Designing a minibinder against a nuclease-related domain protein

Our target was a nuclease-related domain-containing protein from the Bacillaceae. Its site spanned strands, neighbouring helices and loops.

Target sequence: MLLFLNFLKKKKNEENPKQQANTTAPIPNKPDEKVATRKGEIGEYKIDIQLDQLPKDCRYLSDLLIKNPKAKSGYSQIDHVVLTPYGIFSIETKNYQGTIYGGKDRKTWLVNGKFKMMNPFIQNYGHIKALTSLIDEKYHDLFISMVSFTKRCTFKVDLDYRKISSNEMIVYDIELSEFIHRKISLF

Starting binder, 63 residues: MDEVLKALDSRRFKNPDDDNADFVLFAPVGANEFFAFRVTKEKGPDGKPRYLLNSVELIRVRR

Here is the predicted structure of the unmutated complex.
Amino acid sequence: MLLFLNFLKKKKNEENPKQQANTTAPIPNKPDEKVATRKGEIGEYKIDIQLDQLPKDCRYLSDLLIKNPKAKSGYSQIDHVVLTPYGIFSIETKNYQGTIYGGKDRKTWLVNGKFKMMNPFIQNYGHIKALTSLIDEKYHDLFISMVSFTKRCTFKVDLDYRKISSNEMIVYDIELSEFIHRKISLF
Amino acid sequence: MDEVLKALDSRRFKNPDDDNADFVLFAPVGANEFFAFRVTKEKGPDGKPRYLLNSVELIRVRR
């Protein structure tokens, strides 16, 4: 009841929703991230359910912020990081639907042959690099890059991305816990 | 050092607070080596938790 009334009150605040200046703006992301954030919230709930199924010696954090002087905002954001005894997974979630065309040597991937997106493994590498910059080089091989799409996608990408032996893996959101479990079982 | 070893069982290590709390997560990386991720829990702009990484430190036990 009160949340609904607050919603109406906020709409009457023209374009200045004065939310007590606590953290009124997210740590700066690109402007188009707001639309993706709403879809990402639905997808992130599915991801949290998957990550809660991992073994008890695993831990995860959603929305990890890392200082990154090279970033415009000063921060990199990892959508989900999973700490396991056998490796550290950096998970980038994508909420596109349809056929994903991409490859390792392509900076830009396509959705349904029309819509461009940045190669998500290049994006995630930047996030991982922000984290590994704090870590001795001898441990950098512990990091595994995963990109998760909704189950409504069809992958037309390099087959190596689907192999458990790879350190760059593409998965469906419903497969996430299974692929992590299978990956850590190789060790 | 016994306390560190017990805290490395992640089921026993608890966050002290809900919002704006500092805490540590341990990740095993070797036989007696662990990363300590020092993290601040914050409330994000969408009301969901977000985590600021303050530092990552290597901890070696019994050396």

Every structure and binding outcome here came from computation, with nothing measured in an assay. Each candidate was built on the current lead, initially the starting binder, and all replacements were in the binder.

Candidate 1. Serine 10 to tyrosine, arginine 11 to histidine, leucine 25 to phenylalanine and phenylalanine 35 to leucine likely tied with the current lead on binding. The first two, in the helix, gave up only faint contacts. Position 25, on the first strand, kept target Leu61 but lost Leu83, while position 35, on the second, kept target Ile135 but lost Tyr139. Both stayed hydrophobic, which perhaps cushioned the losses. The lead stood.

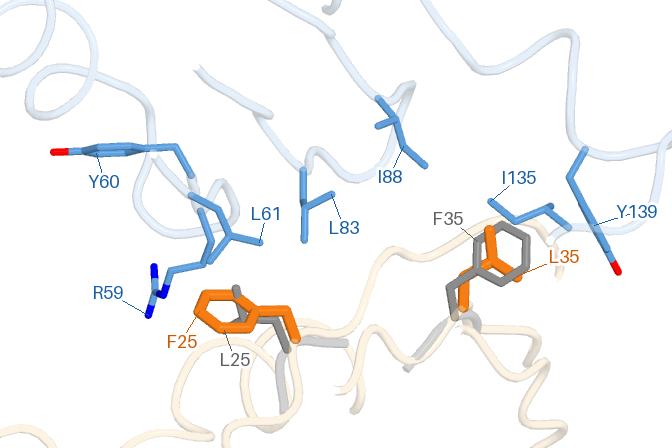
Leucine 25 to phenylalanine and phenylalanine 35 to leucine with target Leu61, Leu83, Ile135 and Tyr139, old side chains gray, new ones orange and target residues blue. Dashes in these pictures mark polar contacts in a single prediction; the text follows the consensus of the predictions, so the two can differ.

Candidate 2. With leucine 25 to asparagine and glutamate 33 to isoleucine, the binder was predicted to be inferior. Asn25 left target Leu61 and Leu83, plausibly because an amide suits a greasy surface poorly. On the second strand, Ile33 could not keep the hydrogen bond to target Tyr139.

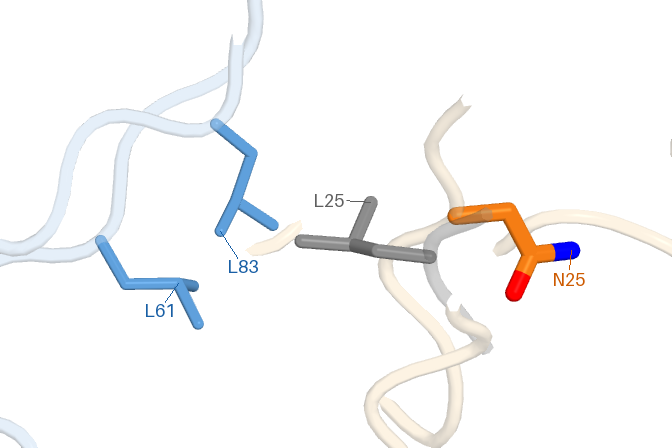
Leucine 25 to asparagine with target Leu61 and Leu83.

Candidate 3. Proline 28 to tyrosine and phenylalanine 37 to asparagine sharply reduced predicted affinity. No reliable binding arrangement emerged. Pro28, on the first strand, had rested against target Pro85, and Phe37, on the second, had covered target Leu83 and Leu131. Losing either nonpolar fit could have been responsible.

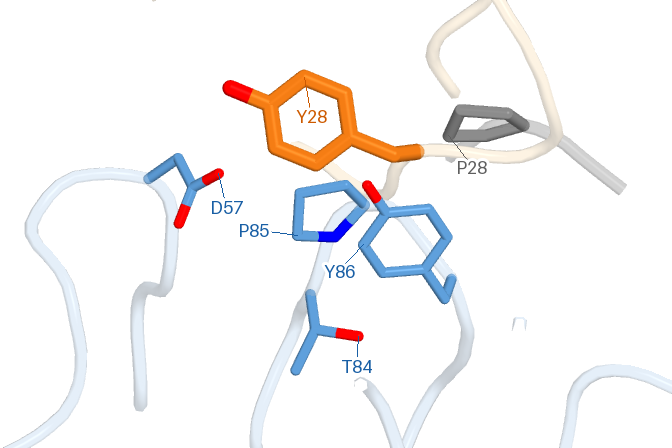
Proline 28 to tyrosine with target Thr84, Pro85 and Tyr86.

Candidate 4. Alanine 27 to tyrosine and valine 29 to tyrosine, both on the first strand, likely lost heavily on binding. Each kept its old partners, and Tyr27 added a hydrogen bond to the backbone of target Thr84. But the binder moved, separating its Leu25, Pro28 and Glu33 from target Leu83, Pro85 and Tyr139, respectively. The rings may have been too bulky.

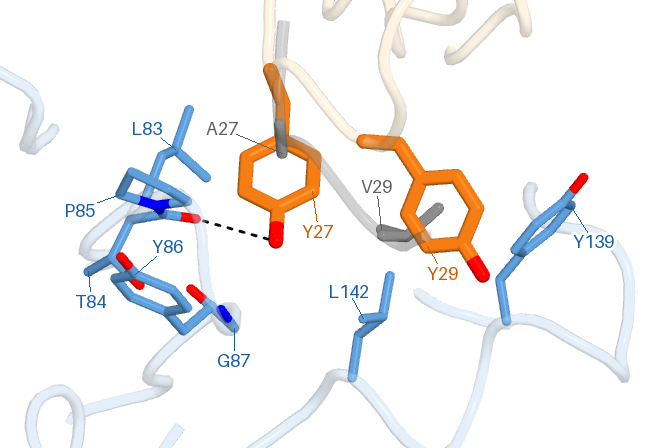
Alanine 27 to tyrosine and valine 29 to tyrosine with target Leu83, Thr84, Tyr139 and Leu142.

Candidate 5. Serine 10 to glutamate and leucine 52 to isoleucine gave a binder predicted to be about equivalent. Glu10 made no lasting contact. On the third strand, Ile52 held target Leu65 but released Tyr75, while binder Asn15 gained a hydrogen bond to the backbone of target Tyr60, possibly compensating. We kept the lead.

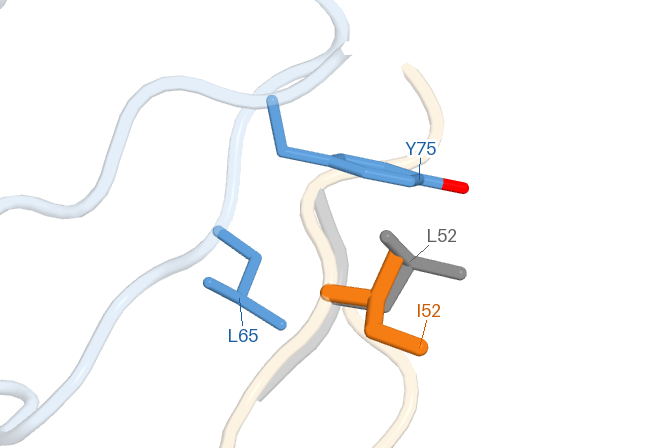
Leucine 52 to isoleucine with target Leu65 and Tyr75.

Candidate 6. Proline 28 to leucine and phenylalanine 35 to lysine greatly weakened predicted affinity. The complex could not be modelled with confidence. Besides removing the proline beside target Pro85, this put a charge where a ring had met target Ile135 and Tyr139, a potentially costly place to bury one.

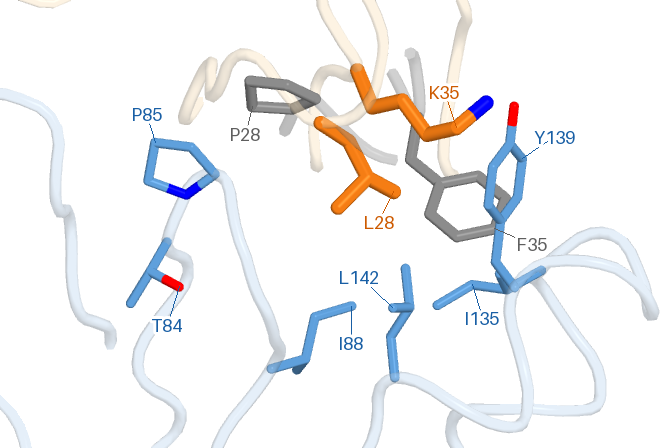
Proline 28 to leucine and phenylalanine 35 to lysine with target Pro85, Ile135 and Tyr139.

Candidate 7. Phenylalanine 37 to histidine and leucine 52 to isoleucine likely lost by a wide margin on binding. The binder's placement became uncertain. Since Ile52 had been tolerated in candidate 5, suspicion fell on His37, a more polar ring where phenylalanine had covered target Leu83 and Leu131.

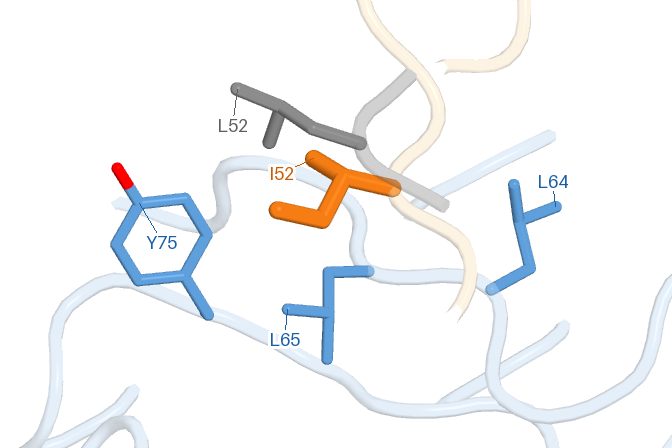
Leucine 52 to isoleucine, laid onto the earlier design's pose, with target Leu65 and Tyr75.

Candidate 8. With arginine 11 to isoleucine and lysine 48 to arginine, the binder was predicted to be superior. Ile11 had no stable partner. On the third strand, Lys48 had formed a salt bridge with target Glu44, whereas Arg48 lay against Glu44 and bridged to target Asp48. Arginine's reach and broad charged tip may have suited this acidic helix. Both replacements entered the current lead.

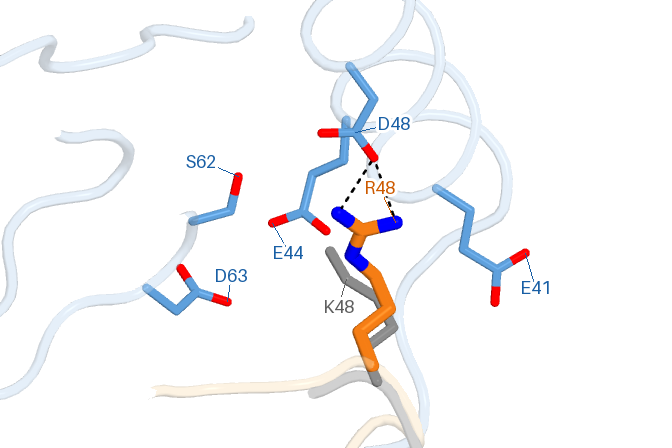
Lysine 48 to arginine with target Glu44 and Asp48.

Candidate 9. Arginine 48 to tyrosine and leucine 53 to valine strongly reduced predicted affinity. No dependable pose was found. Tyrosine removed the charge needed for the salt bridge. Leu53, on the third strand, had touched target Ile66 and hydrogen-bonded backbone to backbone with target Leu65, and the shorter valine may have supported that pairing less well.

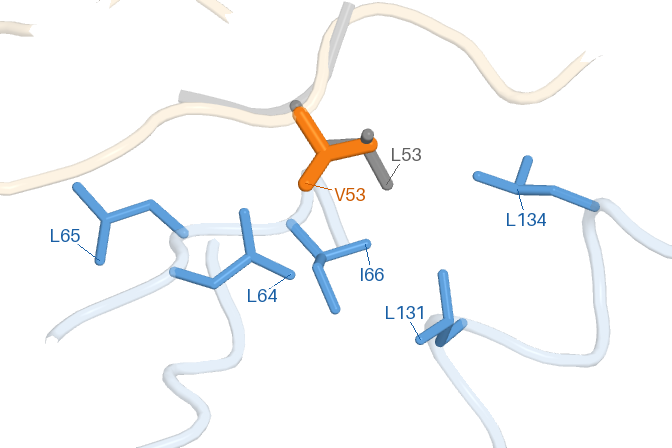
Leucine 53 to valine, laid onto the earlier design's pose, with target Leu65, Ile66 and Leu134.

Candidate 10. Phenylalanine 13 to glutamate, valine 39 to proline, proline 45 to alanine and leucine 52 to methionine likely lost badly on binding. The binder sat differently, although Met52 kept target Leu65 and Tyr75 and added Lys67. The other positions had made little or no contact, so contacts did not explain the loss. Proline, lacking an amide hydrogen, may have disturbed the second strand at position 39.

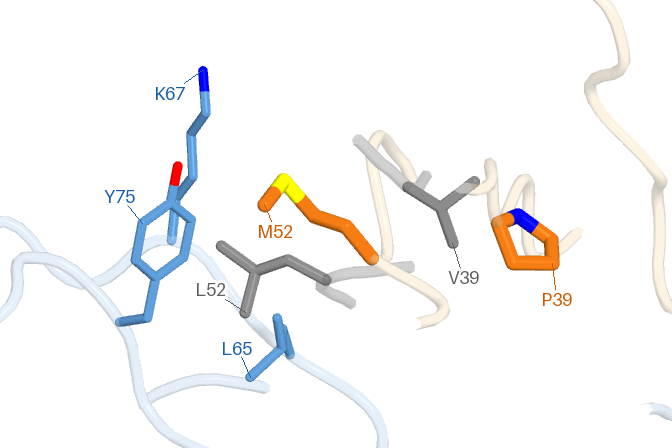
Leucine 52 to methionine and valine 39 to proline with target Leu65, Lys67 and Tyr75, the old binder laid onto the new pose.

Candidate 11. Aspartate 9 to glutamine, phenylalanine 23 to proline, leucine 58 to phenylalanine and arginine 60 to valine gave a binder predicted to be far inferior. Helix position 9 traded its salt bridge with target Arg59 for hydrogen bonds, and Pro23, on the first strand, lost target Leu61. On the third strand, Phe58 still met target Tyr139, while Val60 made no lasting contact. The lost charge pair and aromatic cover were both plausible causes.

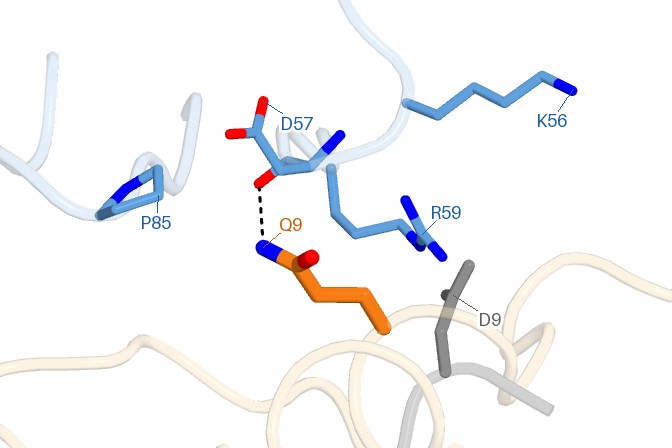
Aspartate 9 to glutamine with target Asp57 and Arg59, the old binder laid onto the new pose.

Candidate 12. Aspartate 46 to tyrosine and arginine 50 to tryptophan were roughly neutral for predicted affinity. Loop position 46 stayed clear of the target. On the third strand, Trp50 lay against target Asp63 and Leu65 as arginine had, suggesting that charge was dispensable there. The lead was unchanged.

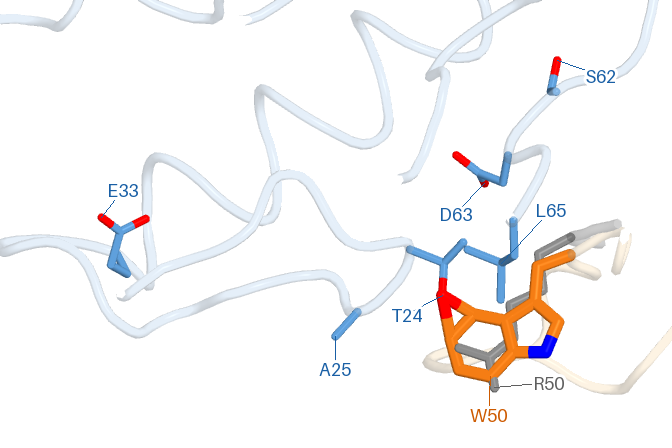
Arginine 50 to tryptophan with target Asp63 and Leu65.

Candidate 13. Valine 39 to phenylalanine and tyrosine 51 to isoleucine likely lost heavily on binding. The model could not settle on a placement. Tyr51, on the third strand, had covered target Leu61 and Ser62 while its backbone paired with target Asp63 and Leu65. Removing that ring, or crowding Leu61 with Phe39, may have unseated the pairing.

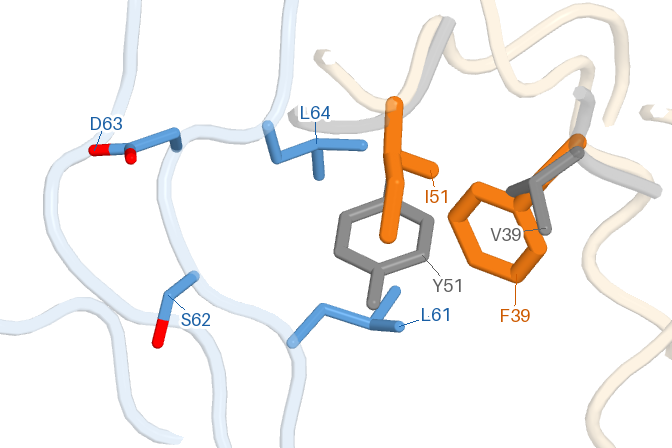
Tyrosine 51 to isoleucine and valine 39 to phenylalanine with target Leu61, Ser62 and Asp63.

Candidate 14. With proline 28 to phenylalanine, arginine 48 to tyrosine, arginine 50 to glutamine and leucine 58 to methionine, the binder was predicted to be inferior. Phe28 only grazed target Pro85, and Tyr48 hydrogen-bonded to target Glu41 in place of the Asp48 salt bridge. Gln50 kept target Leu65 but lost Asp63, while Met58 retained target Tyr139. Several weakened contacts probably added up.

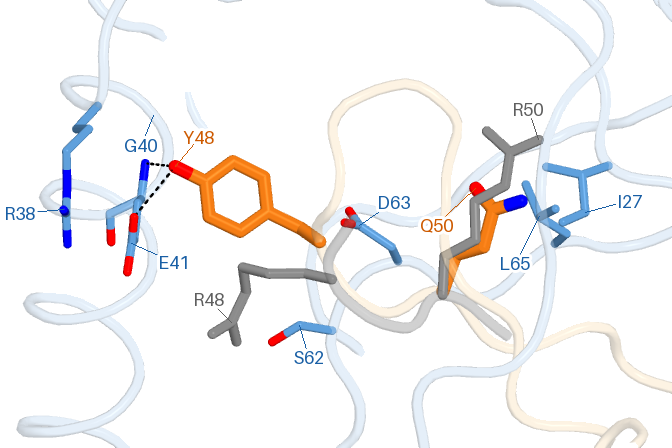
Arginine 50 to glutamine and arginine 48 to tyrosine with target Glu41, Asp63 and Leu65, the old binder laid onto the new pose.

Candidate 15. Phenylalanine 26 to valine, alanine 27 to methionine, phenylalanine 35 to leucine and aspartate 46 to glycine enhanced predicted affinity. Met27 kept target Leu83 and reached Gly87 and Ile88, its flexible chain perhaps fitting where tyrosine had not. Leu35 only brushed the target, and positions 26 and 46 stayed clear. As the binder shifted, its Glu33 gained a salt bridge with target Lys138 and its Leu53 reached target Leu134, though its Phe37 lost target Leu131. No single replacement could take the credit, and all four entered the lead.

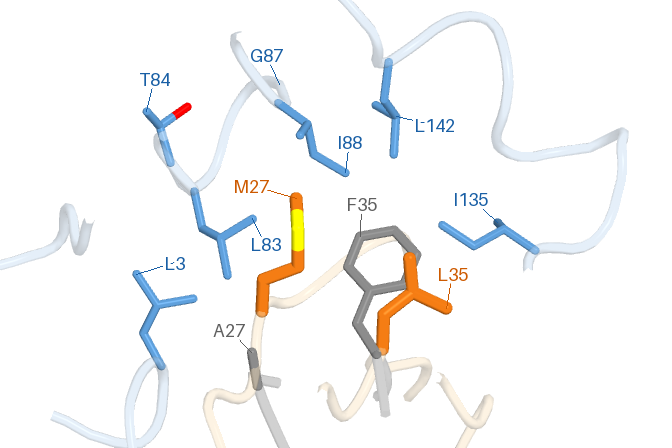
Alanine 27 to methionine and phenylalanine 35 to leucine with target Leu83, Gly87, Ile88 and Ile135, the old binder laid onto the new pose.

Candidate 16. Leucine 25 to serine and proline 45 to glutamate likely lost by a large margin on binding. Leu25 had lain against target Arg59, Leu61 and Leu83, a surface that small, polar serine scarcely reached. Glu45, on the second strand, brought a negative charge near target Glu41. Either could have outweighed the contacts gained elsewhere.

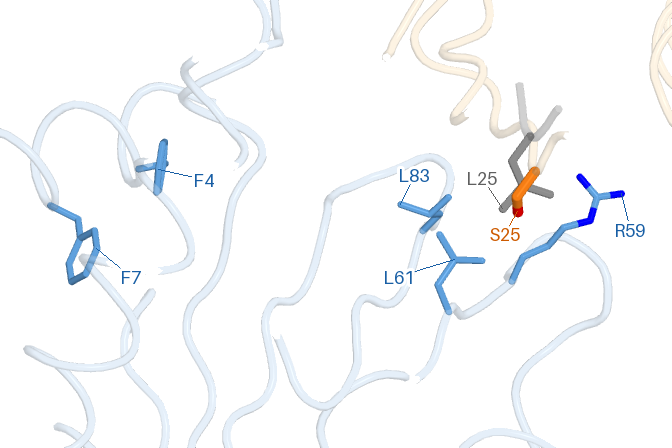
Leucine 25 to serine with target Arg59, Leu61 and Leu83.

The best design overall was candidate 15, which also carried the replacements from candidate 8. It was predicted to bind better than the starting binder, through a confidently modelled interface.

Final binder: MDEVLKALDSIRFKNPDDDNADFVLVMPVGANEFLAFRVTKEKGPGGRPRYLLNSVELIRVRR

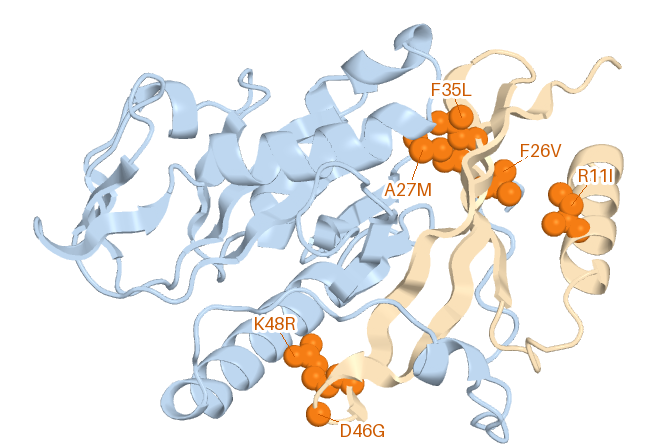
The whole final complex, target pale blue and binder pale orange, with side chains that differ from the start as orange spheres.

So what did this target want? The predictions favored backbone pairing of binder Tyr51 and Leu53 with target Asp63 and Leu65, flanked by hydrophobic side chains. Over target Leu61 and Leu83, they favored binder Phe23 and Phe37, a sizeable nonpolar residue at 25 and flexible methionine at 27, with Pro28 against target Pro85. Binder Val29, Val56 and Leu58 covered the helical patch from target Leu134 to Leu142. At the edges, they favored arginine at binder 48 facing target Asp48, and glutamate at binder 33 facing target Lys138 and Tyr139.

Although replacements always came in groups, the predictions argued against polar residues at binder 25 and 37, lysine at 35, paired tyrosines at 27 and 29, new prolines within strands, and giving up Pro28, Arg48, Tyr51 or Leu53.